The surface this binder covers is built from helices, short stretches of strand and the loops between them, and it mixes aromatic side chains with charged ones. It belongs to a DNA-binding MarR family transcriptional regulator from Actinoplanes, and the binder is a helical miniprotein of 89 residues.

Target sequence: MSSGANPLALEKQVGYALSLASRAVVAVYRPLLTAVGLTHAQYLVMLALWQHGPMSVRRLGRLLQHDSGTLSPLLQRLEALGFVRRDRDPADQRGVTVTVTAEGYVLRSRVESIPSAVQDRLGMPVEEIEHLHAVLGDVVAVARSAASEETPR

Starting binder sequence: SLLEELERLFEKYGVDEEFFKTFKGMLEPLLEALENNFENGEEIFRYILNVFIEYLEKKGVDDPEFIEEFRELMRRFFEEYMEELRRRR

Computed backbone of the complex, before any changes:
């Protein structure tokens, strides 16, 4: 029986391939981040705040694609570690602003080598990493557009 | 330059080199945050500046004259940098 014609073969599913790639890449980060006491999810929160400055919890969740149920425990942990602070937003009385503490800014220098260390461990030329990033960006844009289309009545 | 002026200010008040190094580490993220949030620049500047000043005070670096001069120098820098960003937009 030929196995090459099965359209439902697991290994042919793009969604499965993306899930595997995500988990595999995160696993490369994990030992490097454990050395500084961070999970990968916490690291992404810090990256967003370092790059964009203080922002509302709502904006942070939108940027990182996390709902409040996922984001709140991450922020609580980072606050307990002393790296972020949550304050009432003076411009939006119902909003909470997340900002980085001085200790959180000091942390930035401790992780500055992580992107290059991950690249070295992957063994991919910088051009291939940049191409992959561009392709993944296109995939996200196309998939979001497709998912937002209304079903006919 | 701002870094030269700040280094002289820290030396003038005998502020330990470690605090200047910490500030230098905060400067790049500050500039990046201002570029990414031009319309909210004043709020971002005040938040990040106050983070550093609170850190200084927690560590006992709290001479009011130093803090006042530091705020004035940073305010001048912020206004100049935001004007430069406006011209690029």

All structures here are predicted, and every verdict on binding comes from computed assessments of their interfaces, not from experiment.

In the starting model, the binder's second helix runs across the target's Val106, Tyr105, Arg108, Trp50, Gln51 and His52. Its third helix lies against the target's Pro54, Thr101, Ala102 and Tyr105, and reaches Arg85. Each mutant is compared with the parent sequence, meaning the best design so far.

In this binder, M26Y with E32Y is predicted to reduce binding sharply. Both positions lie on the second helix, where Met26 rests against the target's Tyr105 and Glu32 against its Gln51. The mutant yields no reliable complex, so its contacts cannot be read. Two rigid rings may be hard to fit where flexible chains lay, but either could be responsible.

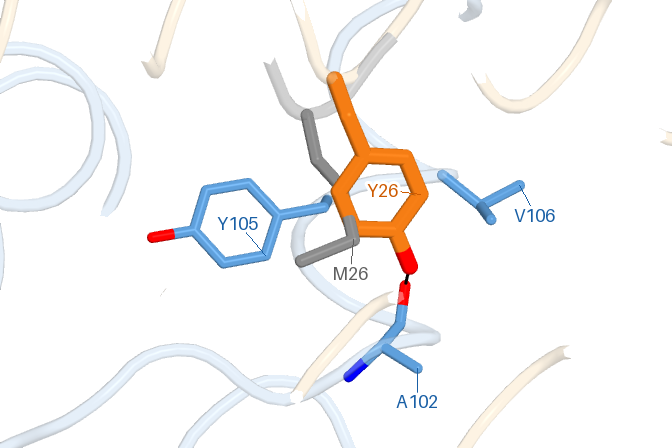
M26Y near the target's Ala102, Tyr105 and Val106, with the old side chain in gray, the new one in orange and target residues in blue. In every panel, a dashed line is a polar contact in that particular model; the text counts only contacts that most of the models share.

Assuming the binder acquires V51Y and E54L, the complex is expected to be far less stable. On the third helix, Val51 nestles against the target's Thr101, Ala102 and Tyr105, while Glu54 forms a salt bridge with Arg85. No trustworthy binding mode emerges. Tyrosine may overfill the valine's space, and leucine has no charge to offer the arginine.

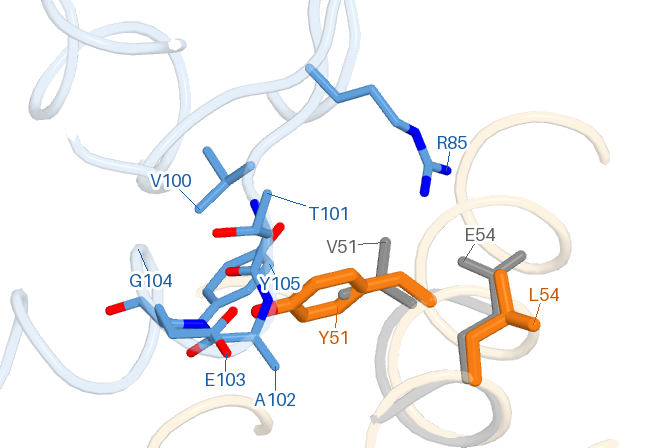
V51Y and E54L laid onto the parent's pose, with the target's Arg85 and Val100 through Tyr105.

E32K together with I48V greatly weakens predicted binding. The parent's Glu32 touches the target's Gln51, and Ile48, on the third helix, contacts Pro54. This mutant cannot be placed with confidence either. Lysine would bring positive charge toward the target's Arg108 and valine would trim a hydrophobic contact, but the pair does not separate these costs.

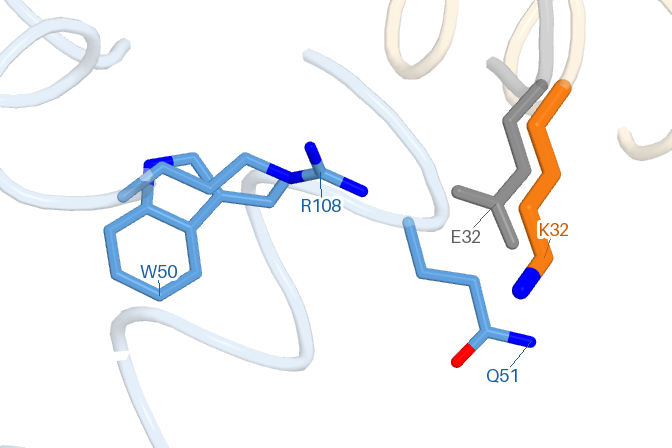
E32K laid onto the parent's pose, with the target's Trp50, Gln51 and Arg108.

The A33E variant's predicted affinity falls steeply. The binder's Ala33 sits against the target's His52, close enough for its backbone to hydrogen-bond with that of Gln51. This substitution alone leaves the binding mode uncertain. Where two main chains approach so closely, there is probably room for a methyl group and little more.

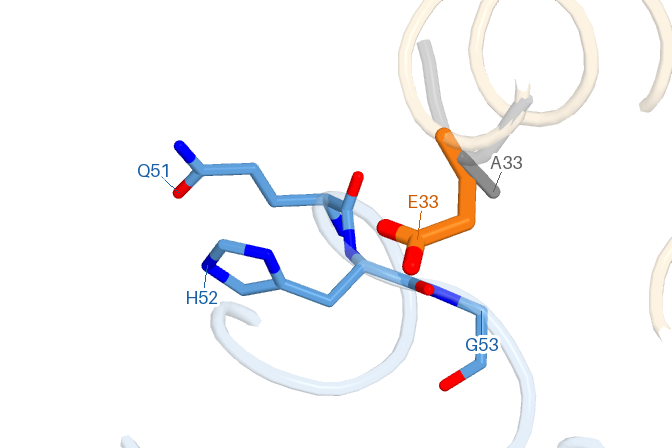
A33E laid onto the parent's pose, with the target's Gln51, His52 and Gly53.

As far as binding the target goes, P29L with E32K is predicted to be highly detrimental. Pro29, on the second helix, fits among the target's Trp50, Tyr105 and Arg108, and Glu32 lies beside Gln51. The model finds no convincing arrangement. Leucine may be too large for the proline's niche, although Lys32 has now appeared in two poor mutants and could account for the loss.

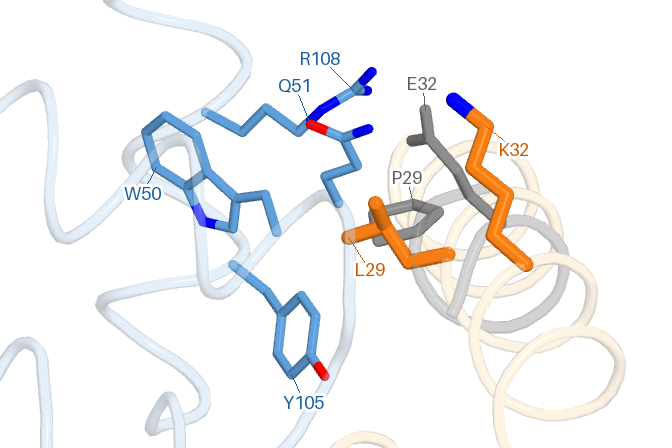
P29L and E32K with the target's Trp50, Gln51, Tyr105 and Arg108.

Under P29E and I48V, the modelled interface becomes much weaker. The substitutions disturb the binder's proline contact with the target's Trp50, Tyr105 and Arg108 and its isoleucine contact with Pro54, and no dependable pose results. Glutamate might seem a match for Arg108, but crowding a charge against aromatic rings is likely to be costly. Val48 also remains a suspect, and the starting design is still the parent.

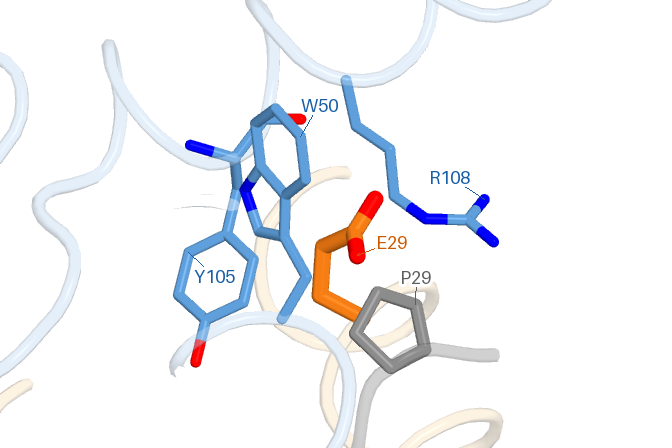
P29E with the target's Trp50, Tyr105 and Arg108.

In this binder, P29S with Y47M is predicted to boost binding. Ser29 keeps the contact with the target's Tyr105 and adds a hydrogen bond to the backbone of Trp50, which proline cannot donate. On the third helix, Met47 leans on the target's Pro54 as tyrosine did. The small hydrogen-bonding side chain is an attractive explanation, though methionine may contribute. Both substitutions enter the parent sequence.

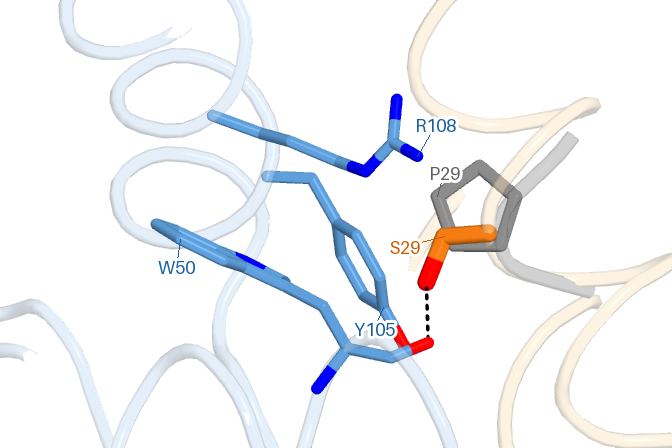
P29S with the target's Trp50, Tyr105 and Arg108.

Assuming the binder acquires G25P and L31M, the complex is expected to be more stable. Gly25, on the second helix, only grazes the target's Arg108, whereas Pro25 lies against Tyr105. Proline often strains a helix, but its ring also pairs well with aromatic side chains, which may be what counts here. Position 31 makes no lasting target contact as leucine or methionine, so any effect there is presumably indirect. Both are carried forward.

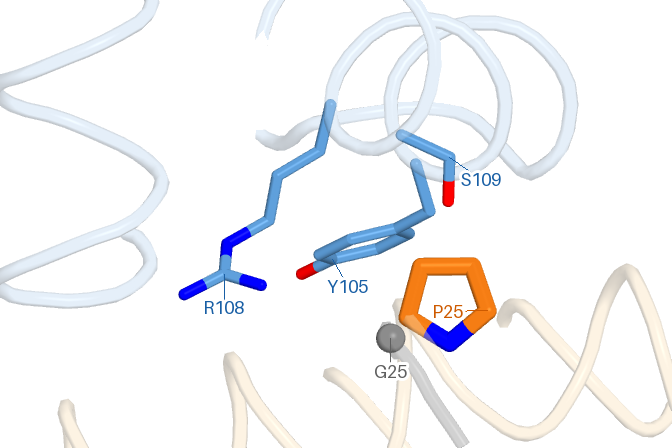
G25P with the target's Tyr105, Arg108 and Ser109.

E32D combined with K58R improves predicted binding. In the current parent, Glu32 both touches the target's Gln51 and forms a salt bridge with Arg108, and the shorter Asp32 keeps the bridge. On the third helix, Lys58 has no consistent partner, while Arg58 pairs with the target's Glu103. Arginine's reach and broad charged tip plausibly explain the gain, although aspartate may share the credit. The parent sequence takes both.

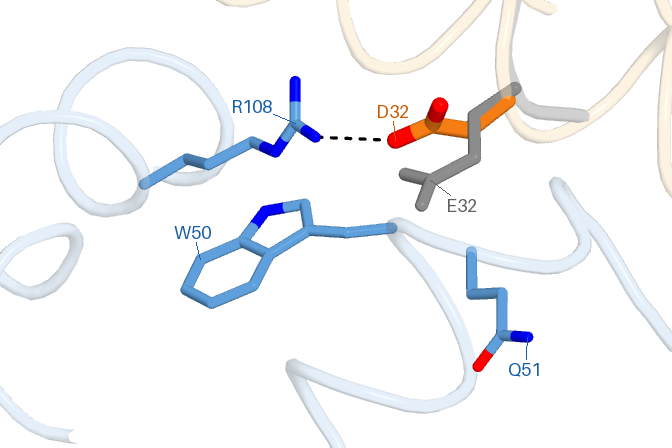
E32D with the target's Trp50, Gln51 and Arg108.

The predicted affinity of the N36M, N37Y variant drops markedly. Asn36, at the end of the second helix, touches the target's His52, and Asn37, in the following loop, hydrogen-bonds to the His52 backbone and to Arg59. The replacements look productive: Met36 contacts Gln51 and His52, Tyr37 hydrogen-bonds to His52 and Arg59, and the binder's Pro25 and Ser29 gain bonds to Arg108. However, Ala33 loses both its backbone bond with Gln51 and its contact with His52. The larger residues seem to pry the helix from its seat, and the added contacts do not compensate.

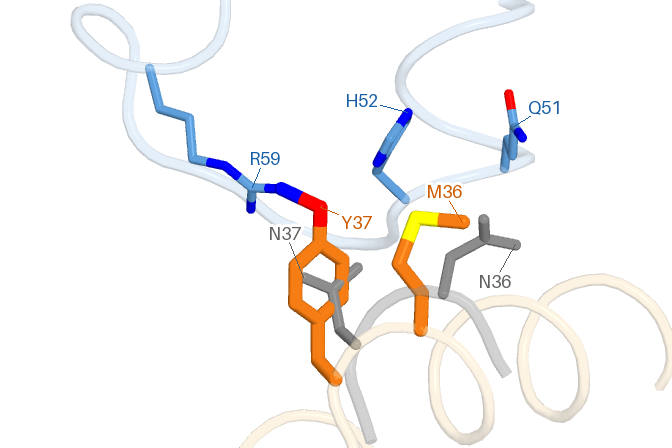
N37Y and N36M with the target's Gln51, His52 and Arg59.

For binding the target, E54P with R58Q is predicted to be detrimental. The binder's Glu54 and Arg58 form salt bridges with the target's Arg85 and Glu103, respectively, and neither replacement holds a contact. Val51 gains a contact with the target's Ala102, but this is apparently poor payment for the charge pairs. Proline may also distort the third helix.

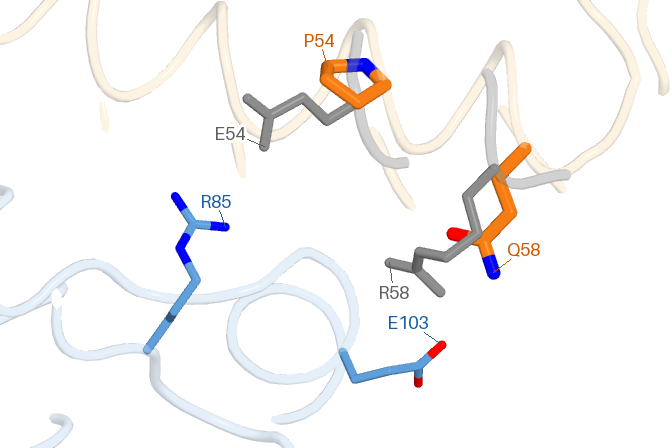
E54P and R58Q with the target's Arg85 and Glu103.

Under D32N and A33P, the computed interface becomes far weaker. Neutral Asn32 touches the target's Gln51 but gives up the salt bridge with Arg108. Pro33 contacts His52 and Gly53, yet it lacks an amide hydrogen, and the backbone bond with Gln51 disappears. Although new contacts form elsewhere, the binder's Thr22 leaves Val106, Pro25 leaves Tyr105, and Ser29 loses its bond to Trp50. The whole second helix appears to shift.

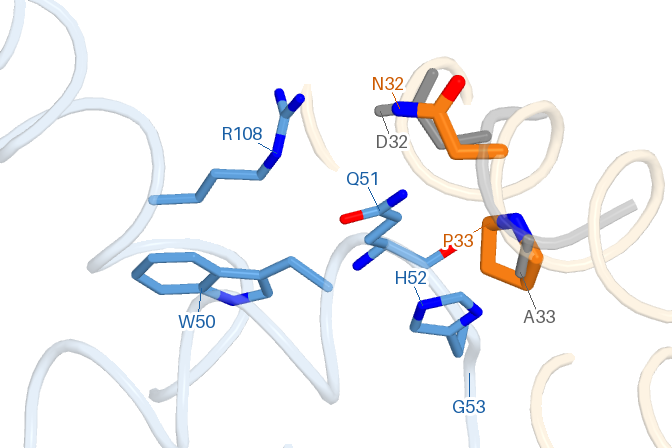
A33P and D32N with the target's Trp50, Gln51, His52, Gly53 and Arg108.

In this binder, E28D with A33Q is expected to reduce binding severely. Asp28, on the second helix, preserves glutamate's salt bridge with the target's Arg108. Gln33 finds hydrogen bonds to Tyr105 and the backbone of Leu49, but forfeits alanine's backbone bond with Gln51. The binder's Asn37 also loses its bonds to His52 and Arg59, and Ser29 no longer packs against Trp50. Given the result of A33E alone, bulk at position 33 is the likelier cause.

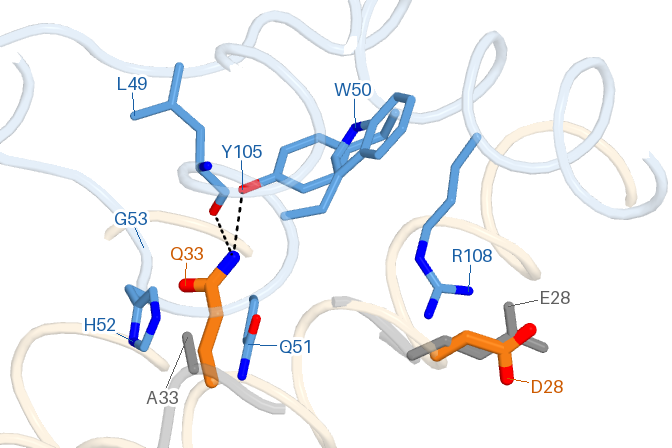
A33Q and E28D with the target's Leu49 through Gly53, Tyr105 and Arg108.

Assuming the binder acquires N36H and I44V, the complex is predicted to be less stable. His36 keeps asparagine's contact with the target's His52 and adds a hydrogen bond to Gln51. Position 44, on the third helix, only brushes the target with either side chain. Meanwhile, the binder's Ala33 slips off His52 and Ser29 loses its packing against Trp50. As with Met36, a larger residue may gain locally while loosening its neighbors, though Val44 cannot be excluded.

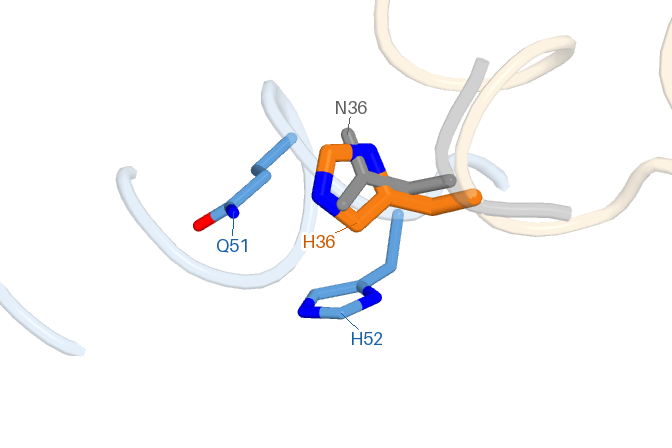
N36H with the target's Gln51 and His52.

S29H greatly weakens predicted binding. The binder's Ser29 tucks against the target's Trp50 and Tyr105 while hydrogen-bonding to the Trp50 backbone, and with histidine no credible complex is obtained. Histidine can also donate a hydrogen bond, so this single substitution suggests that the niche is limited by size.

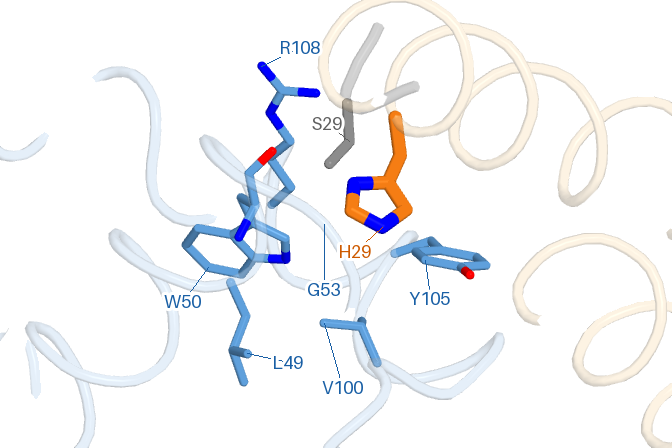
S29H with the target's Leu49, Trp50, Gly53, Val100, Tyr105 and Arg108.

The S29Q, A33L variant's predicted affinity decreases substantially. Gln29 retains serine's bond to the target's Trp50 backbone and adds one to Arg108. Leu33 contacts His52 and Gly53 but loses the backbone bond with Gln51. The binder gains contacts around the target's Ala102 and Glu103, while Pro25 parts from Tyr105, Asp32 from Arg108 and Asn36 from His52. Enlarging both small residues probably props the helix away from the surface.

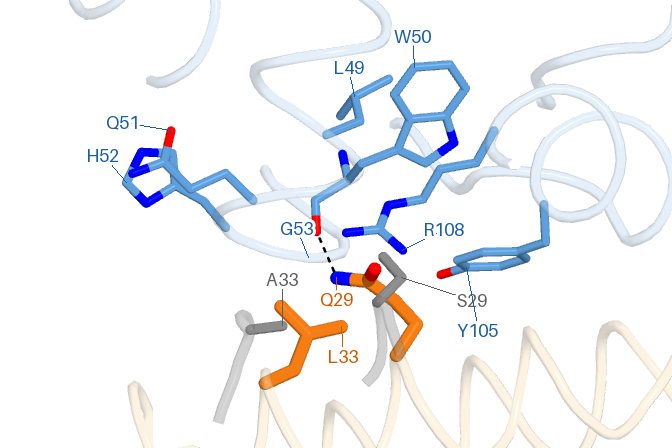
S29Q and A33L with the target's Leu49 through Gly53, Tyr105 and Arg108.

As far as binding the target goes, F20W is predicted to be beneficial. Neither phenylalanine nor tryptophan at this second-helix position makes a lasting target contact. Elsewhere, the binder's Thr22 gains a contact with the target's Ala102, and Pro25 gains one with Arg108. The larger ring may adjust the binder's own packing, though the contacts do not reveal how. Trp20 is kept.

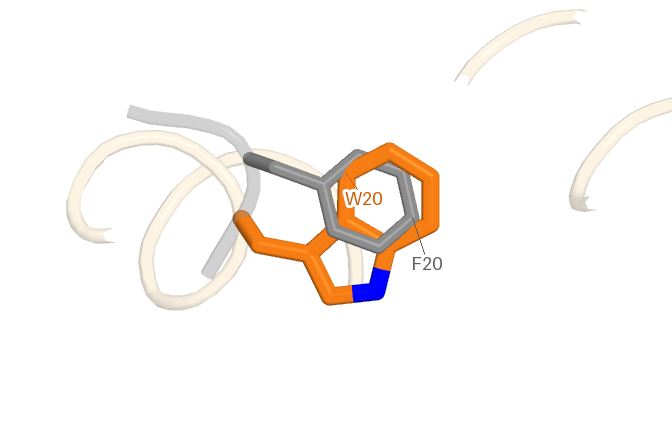
F20W, with no target residue close enough to be drawn.

The best design overall therefore carries F20W, G25P, P29S, L31M, E32D, Y47M and K58R. Its interface is modelled with confidence, and it is predicted to bind far better than the starting design.

Final binder sequence: SLLEELERLFEKYGVDEEFWKTFKPMLESLMDALENNFENGEEIFRMILNVFIEYLERKGVDDPEFIEEFRELMRRFFEEYMEELRRRR

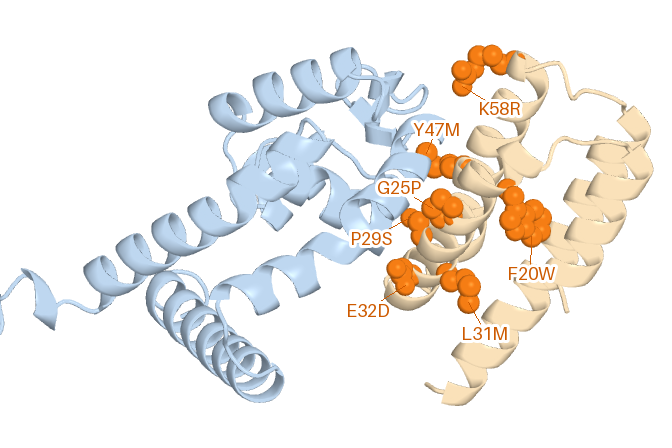
The final complex, with the target in pale blue, the binder in pale orange and side chains that differ from the start as orange spheres.

Against this target, the predictions favor a second helix that lies close to the surface. That calls for small residues at binder positions 29 and 33: serine to reach the target's Trp50 backbone, and alanine to allow the backbone bond with Gln51. Asn36 and Asn37 hold the end of this helix at the target's His52 and Arg59. Nonpolar contact comes from the binder's Pro25 and Met26 on Tyr105, Met47 and Ile48 on Pro54, and Val51 and Tyr55 on Thr101 and Ala102.

The favored charges are complementary, with acids at binder positions 28 and 32 for the target's Arg108, an acid at 54 for Arg85, and arginine at 58 for Glu103. Many of these preferences rest on paired substitutions, and the firmest warnings are against bulk at 29 and 33. The predictions also discourage removing the salt bridges, or enlarging positions 36 and 37 to gain contacts at the expense of the helix's close fit.